Shaping a nanobody against a bacterial LytTR-type protein

A methionine on one helix of the target offered a greasy, flexible side chain that all three CDR loops of the starting nanobody touched. The target was a bacterial HTH LytTR-type domain-containing protein. Every structure here, and every gain, loss or tie, was computed rather than measured.

Target sequence: MSSKVLIISNANELVRVKPERIVYVESDGNYSTMVLHDKTEHVFTMNLAHCQQMMEDQLGKEAMTFIRIGKSLIVNRAYIFKINVNKQQLVMSNMEVNQAFTLQASKEALKQLKTLIESEKEGKL

Starting nanobody: QVQLQESGGGLVQAGGSLRLSCAASGSVISKGNVTWYRQAPGKQREWVATMDVLALTFYASSVEGRFTLSRDNAKNTVYLQMNSLKPEDTAVYYCNLLTRSGKYWGQGTQVTVSS

Computed backbone of the complex, before any changes:
């Protein structure tokens, strides 16, 4: 079931992407930018709440790989490399290509994310 | 299998309040995203609100400021507090739980708001 793809379509364009290639989605409120593992970007006219619902509708349980961080980010759990709460920094890394993506998020959001990841390591999933 | 049961629907006058409950079998309500949807007769199902696995809440613009999600982990239940109800809120409300193991639906509870 890892063969699912996410389809983003409007009147002029269709984008087809495997969820594994998505590192994060960032929004400015009206537009979202999807950033892929090769740093390719796709901009679309959808807020993050709608984007999250689209992912759940199309991907089912695979959508749980994506975690909303605050109001402006959805991140792929599989790419989380480093969390620095004091610096408000989240580092995402592509293991297959030595690339890193450094994101900003609130201390509160990063504390919650860190706790979630720690609980998974202890086998609480 | 996880089973969900919604309750708390009913008939209420415009401006009134209701609290819906979504109770899950087992201790799983905090392990996934809990979403409320609603469907009015002849209309497509509409997203209402989500509490995610980090307990962050998100609301459709039509309900933001009027509806509030909360969770009681001991009772394995998510609540949707609906205030300042409008006739447009009339629908069957469905609870959905999305976890890493699957997506689960309740049977729905009817909410009717009279003018």
């Amino acid at each position: 079931m890892s063969s699912k793809v996410l389809i983003i379509s409007n009147a002029n364009e269709l984008v087809r992407v495997k969820p594994e290639r998505i590192v994060y989605v960032e929004s400015d409120g009206n537009y979202s930018t999807m950033v892929l593992h090769d740093k390719t970007e796709h901009v679309f006219t959808m807020n993050l709440a709608h984007c999250q619902q689209m992912m759940e509708d199309q991907l089912g349980k695979e959508a749980m790989t994506f975690i909303r961080i605050g109001k402006s980010l959805i991140v792929n759990r599989a790419y989380i490399f480093k969390i620095n709460v004091n610096k408000q920094q989240l580092v995402m890394s592509n293991m297959e290509v030595n690339q890193a993506f450094t994101l900003q998020a609130s201390k509160e959001a990063l504390k919650q994310l860190k706790t979630l990841i720690e609980s998974e390591k202890e086998g609480k999933l | 299998q996880v089973q969900l049961q919604e309750s708390g629907g009913g008939l209420v006058q415009a401006g009134g309040s209701l609290r819906l409950s979504c109770a899950a079998s087992g201790s799983v309500i905090s392990k996934g995203n809990v979403t409320w949807y609603r469907q009015a007769p002849g209309k497509q199902r509409e997203w209402v609100a989500t509490m995610d696995v980090l307990a962050l809440t998100f609301y459709a613009s039509s309900v933001e400021g009027r509806f509030t999600l909360s969770r009681d982990n001991a009772k394995n239940t998510v609540y949707l507090q609906m205030n300042s109800l409008k006739p447009e809120d009339t629908a069957v409300y469905y609870c959905n739980l999305l976890t890493r193991s699957g997506k689960y639906w309740g049977q729905g509870t009817q909410v009717t708001v009279s003018s």

Numbering runs sequentially along each chain, not by an antibody scheme. Besides that methionine, Met64, the target presented a hydrophobic patch (Ile67, Leu116), a polar helical face (Gln52, Gln53, Glu56) and the oppositely charged Arg77 and Glu120. Each round mutated the template, meaning the best nanobody so far.

1. The first round combined F58L and R100K. Binder Phe58 had rested on target Arg68, while binder Arg100 lay against Met64, near Arg77, and formed a salt bridge with Glu120. In the model, the pair appeared to leave the nanobody worse at binding. The variant could not be placed reliably, so neither mutation could be singled out.

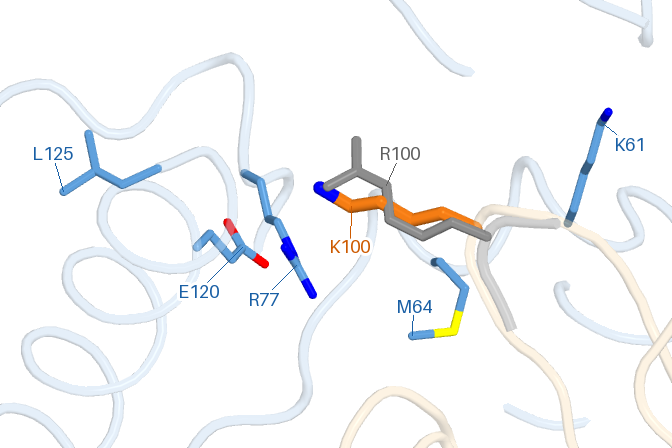
R100K, with the old side chain gray, the new one orange, and target residues including Met64, Arg77 and Glu120 blue. Dashes in these pictures mark polar contacts in a single prediction; some don't hold up in repeat predictions, and the text doesn't count them.

2. T99H and R100F altered CDR3, where Thr99 grazed target Lys61 and Met64, and Arg100 paired with Glu120. The prediction was that, with these mutations made, the template would remain the better binder. No dependable pose emerged, but phenylalanine cannot form a salt bridge, which may have contributed.

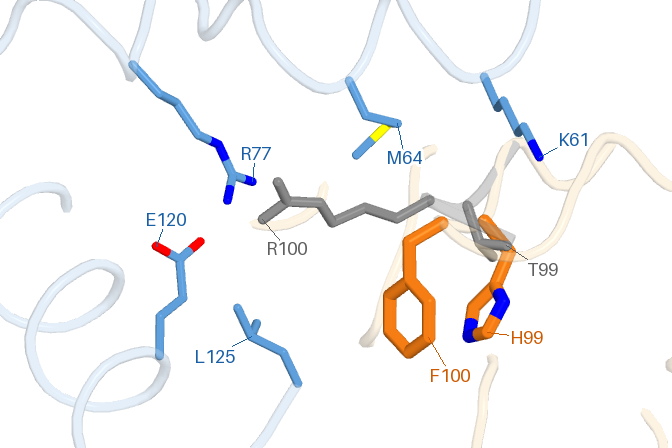
T99H and R100F laid onto the template's pose, near target Lys61, Met64 and Glu120.

3. L56G and F58R changed CDR2, where Leu56 skimmed target Arg68, Gly70 and Gln112, and Phe58 leaned on Arg68. Predicted recognition of the target improved, and this variant became the template. Gly56 made no lasting contact, but Arg58 packed against Ala49 and Gln52, hydrogen-bonded to Gln52 and Gln53, and formed a salt bridge with Glu56. Binder Tyr37 and Trp47 gained hydrogen bonds to target Asp57 and Gln53 respectively, while binder Val53 left Met64. Arginine's reach and charge plausibly suited this polar face, although Gly56 may also have helped.

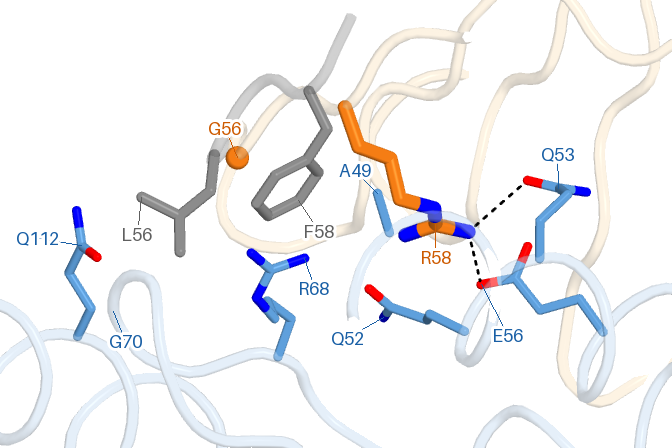
L56G and F58R with target Gln52, Gln53, Glu56 and Arg68.

4. T50E came with L54M. Binder Thr50 had hydrogen-bonded to target Gln53, and binder Leu54 sat against Ile67, Gln112 and Leu116. According to the structural model, the mutations greatly decreased binding. With no trustworthy pose, both an unwelcome negative charge and a poorer hydrophobic fit remained possible causes.

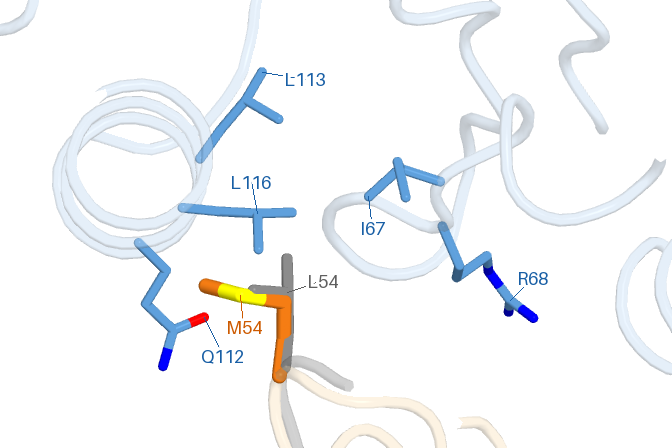
L54M laid onto the template's pose, near target Ile67, Gln112 and Leu116.

5. S30G removed a CDR1 side chain that had no stable contact with the target. The variant was predicted to engage about as tightly as the template, which was retained. Gly30 made no stable contact either, suggesting that the serine contributed little.

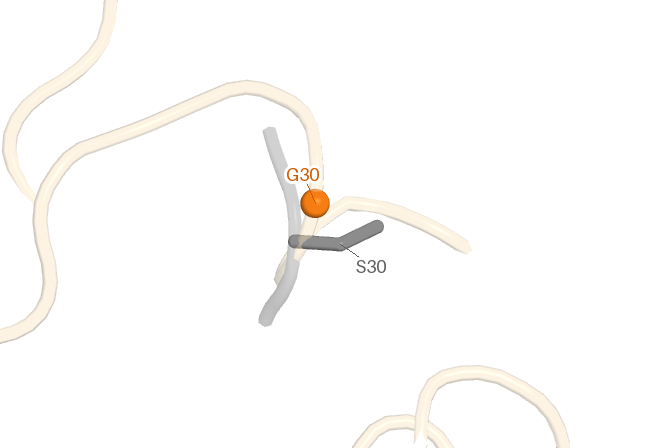
S30G, with no target residue close enough to draw.

6. G32L and D52A replaced two binder residues with only glancing contacts, Gly32 with target Met64 and Asp52 with target Gln52 and Arg68. In the model, they appeared to leave the nanobody far worse at binding. Its placement was uncertain, and such faint contacts did not explain the loss. A change in loop shape was one possibility.

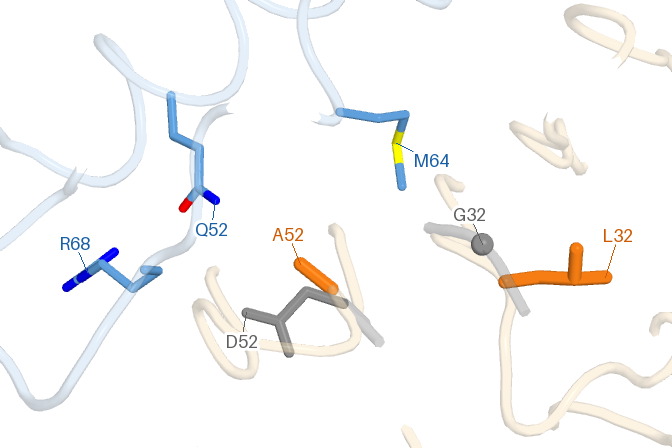
G32L and D52A laid onto the template's pose, near target Gln52, Met64 and Arg68.

7. L98M changed a CDR3 leucine that touched target Glu56, Gly60, Lys61 and Met64. With this mutation, the template was predicted to be outperformed, so Met98 was carried forward. It kept all those contacts except Glu56. Binder Arg100 now packed against target Arg77, while binder Tyr37 and Thr50 lost their hydrogen bonds to Asp57 and Gln53. The flexible, unbranched methionine probably fitted this surface better.

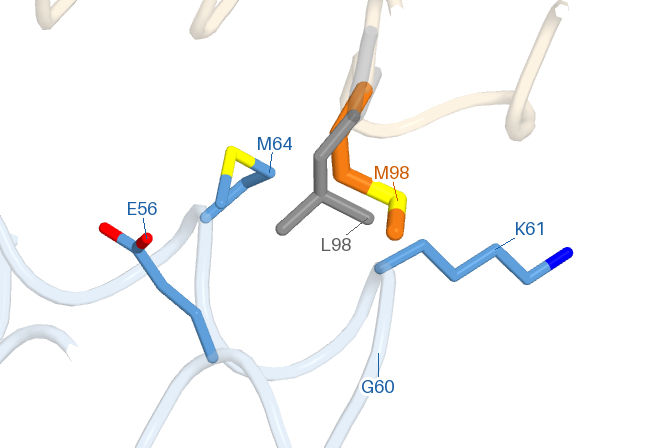
L98M with target Glu56, Gly60, Lys61 and Met64.

8. D52N was paired with G102I. Binder Asp52 had brushed target Gln52 and Arg68, and binder Gly102 had brushed Lys61. Computed recognition was far poorer than the template's. No reliable complex showed why, though losing a charge or crowding a glycine position could each have disturbed a loop.

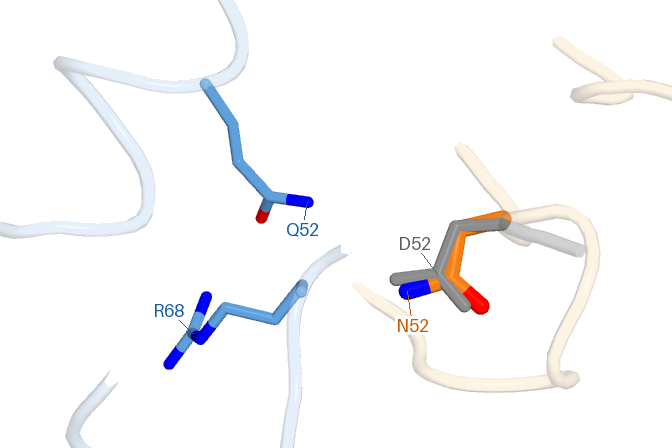
D52N laid onto the template's pose, near target Gln52 and Arg68.

9. S30G returned alongside A55G, and neither original residue had held a steady target contact. According to the model, the pair increased binding, and both entered the template. Gly30 just reached target Leu116, while Gly55 had no steady partner. Since S30G alone had been neutral on an earlier template, A55G or the combination may have helped through backbone freedom.

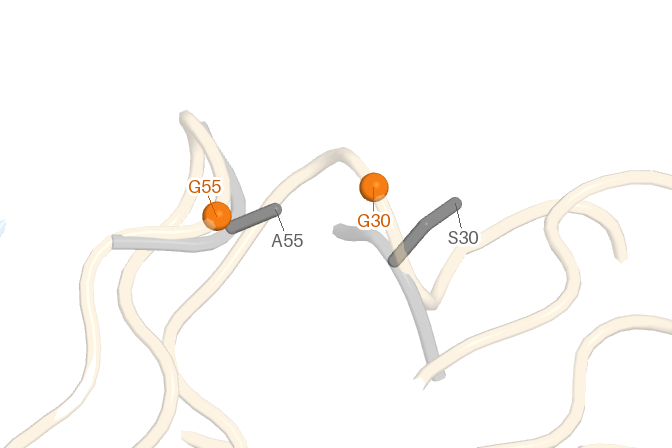
S30G and A55G, with no target residue close enough to draw.

10. R100E reversed the charge of a binder residue that lay against target Met64 and Arg77 and paired with Glu120. The variant was expected to engage far less tightly than the template. It had no convincing pose, but the likely cause was a salt bridge replaced by repulsion from Glu120, for which nearby Arg77 apparently could not compensate.

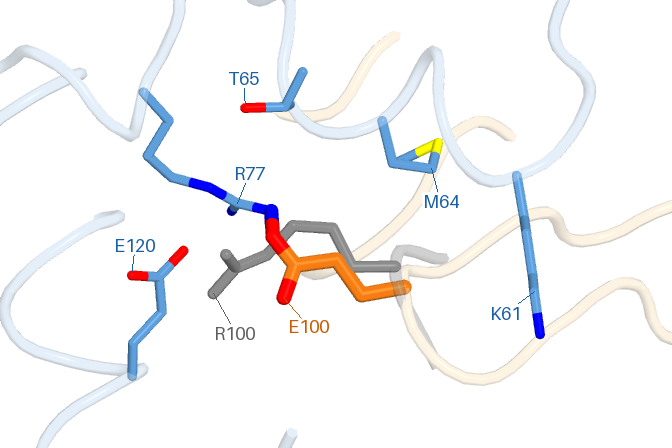
R100E with target Met64, Arg77 and Glu120.

11. V53L accompanied R100K. Binder Val53 had rested on target Ile67 and Leu116, and binder Arg100 contacted Met64, Arg77 and Glu120. In the model, the nanobody appeared far worse at binding. Leu53 shifted to Met64, while Lys100 kept the salt bridge but lost arginine's packing. Binder Trp47 gained contacts with target Gln53, and binder Asp52 lost a hydrogen bond it had by then formed with target Gln52. Preserving charge and hydrophobicity seemed insufficient when shapes changed.

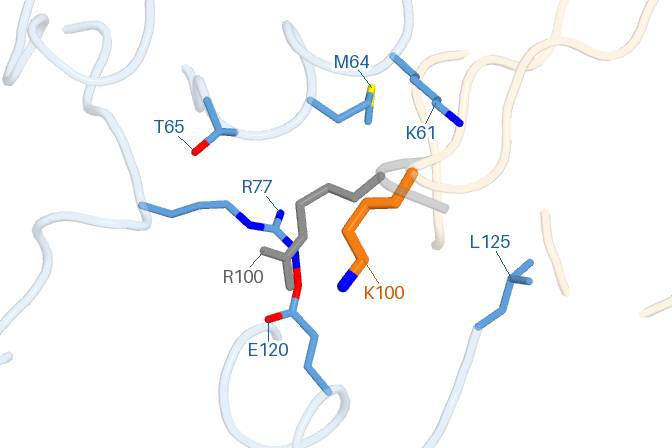
R100K with target Met64, Arg77 and Glu120.

12. L54F and R58S altered CDR2, where Leu54 touched target Ile67 and Gln112, and Arg58 bonded to Gln52, Gln53 and Glu56. With both made, the template was predicted to be much the better binder. The variant's position was unresolved. Phenylalanine may have been too bulky, and serine could hardly have replaced arginine's network.

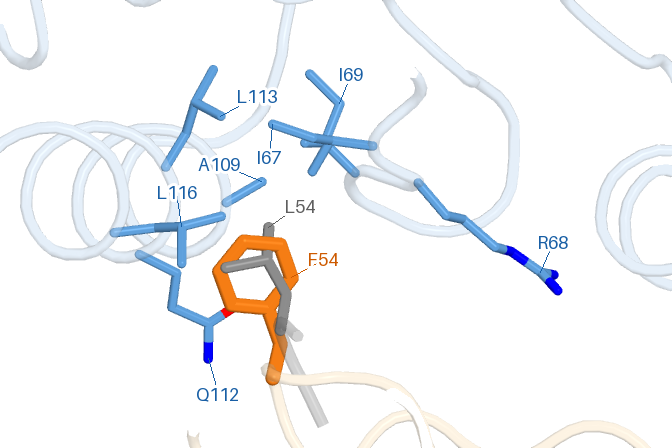
L54F with target Ile67, Gln112 and Leu116.

13. R58F and M98L restored two starting residues. Binder Arg58 had engaged the polar face, and binder Met98 lay on target Lys61 and Met64. Modelled recognition was poorer than the template's. Phe58 returned to Arg68, and Leu98 touched Glu56, Gly60 and Met64. Binder Trp47 and Val53 gained packing, but binder Asp52 lost its hydrogen bond. Giving up the polar network and methionine's fit probably outweighed the additions.

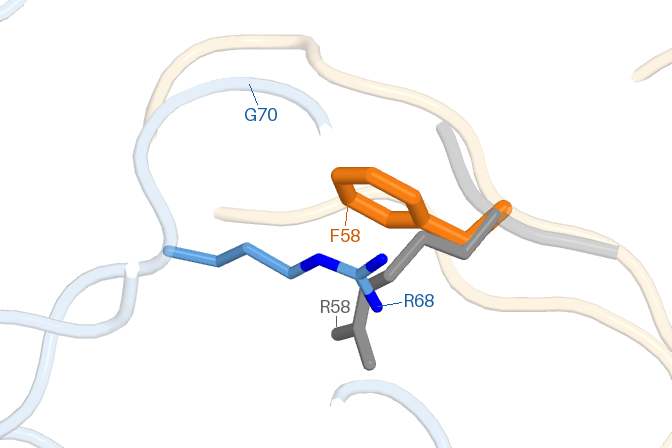
R58F near target Arg68 and Gly70, with the old binder laid onto the new pose.

14. K31P and K103E replaced two binder lysines. Lys31 had grazed target Leu116 and Ser119, whereas Lys103 had no stable contact. According to the model, the pair increased binding, and both were kept. Pro31 settled against Leu116, binder Trp47 packed against target Gln53, and Glu103 found no steady partner. Proline's nonpolar ring plausibly suited the hydrophobic patch, but its effect was not separated from that of K103E.

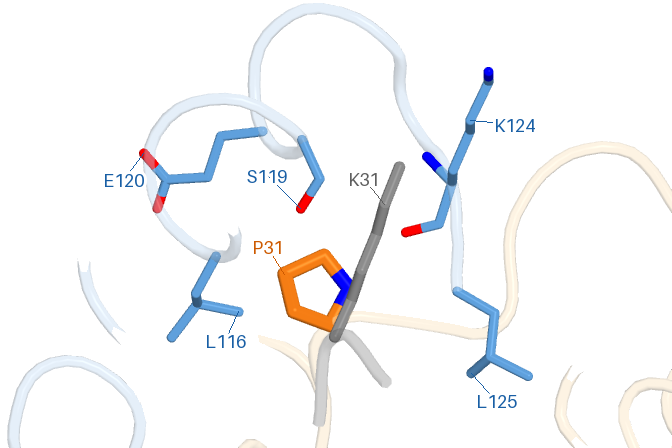
K31P with target Leu116, Ser119 and Glu120.

15. G30S was combined with R58S. Binder Gly30 had no lasting contact, while binder Arg58 spanned target Ala49, Gln52, Gln53 and Glu56. The variant was predicted to engage less tightly than the template. Ser30 made no steady contact, and Ser58 retained only Ala49. The lost polar bonds were the likely cause, despite new contacts from binder Trp47 to Gln53 and binder Met98 to Glu56.

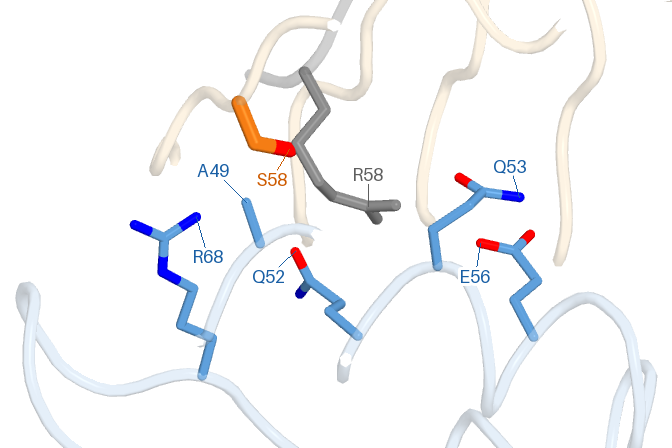
R58S with target Ala49, Gln52, Gln53 and Glu56.

16. G30L and T99I enlarged binder Gly30, which had no steady partner, and binder Thr99, which skimmed target Lys61 and Met64. In the model, they appeared to leave the nanobody far worse at binding. The contacts were essentially unchanged and did not explain the loss.

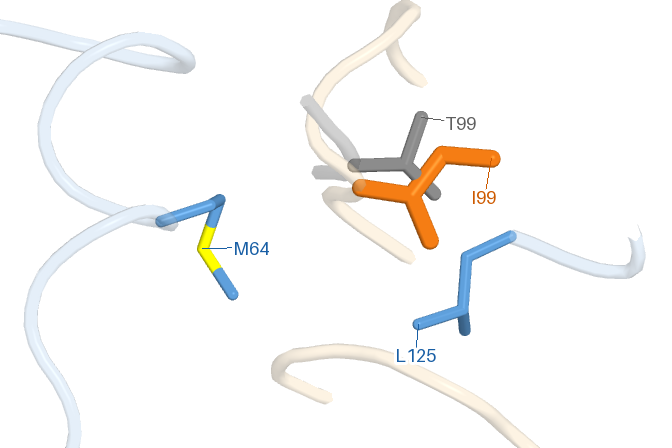
T99I with target Met64 and Leu125.

The best design was the template from round 14, carrying S30G, K31P, A55G, L56G, F58R, L98M and K103E. It was predicted to bind far better than the starting nanobody, with a confidently modelled interface.

Final nanobody: QVQLQESGGGLVQAGGSLRLSCAASGSVIGPGNVTWYRQAPGKQREWVATMDVLGGTRYASSVEGRFTLSRDNAKNTVYLQMNSLKPEDTAVYYCNLMTRSGEYWGQGTQVTVSS

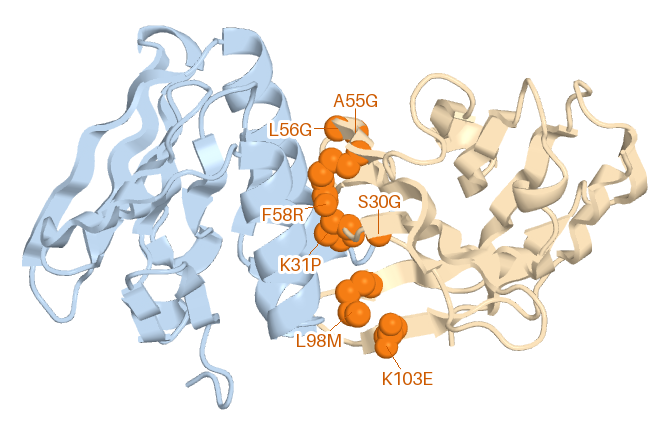
The final complex, with the target pale blue, the binder pale orange and side chains that differ from the start as orange spheres.

The predictions favored a binder with hydrophobic packing supported by two arginines. Binder Arg58 supplied a long, positive hydrogen-bond donor for target Gln52, Gln53 and Glu56, a face also engaged by binder Asn33, Trp47 and Asp52. Binder Arg100 combined a salt bridge to target Glu120 with packing against Met64 and Arg77. Methionine was preferred to leucine at binder position 98, beside target Lys61 and Met64, while the nonpolar binder residues Pro31, Val53 and Leu54 covered the target's Ile67 and Leu116 patch.

The predictions argued most directly against a negative charge at binder position 100. From paired mutations, and so less certainly, they also discouraged replacing either arginine or Asp52, reshaping Val53 or Leu54, and adding bulk at Gly30, Gly32, Thr99 or Gly102, even though those last positions scarcely met the target.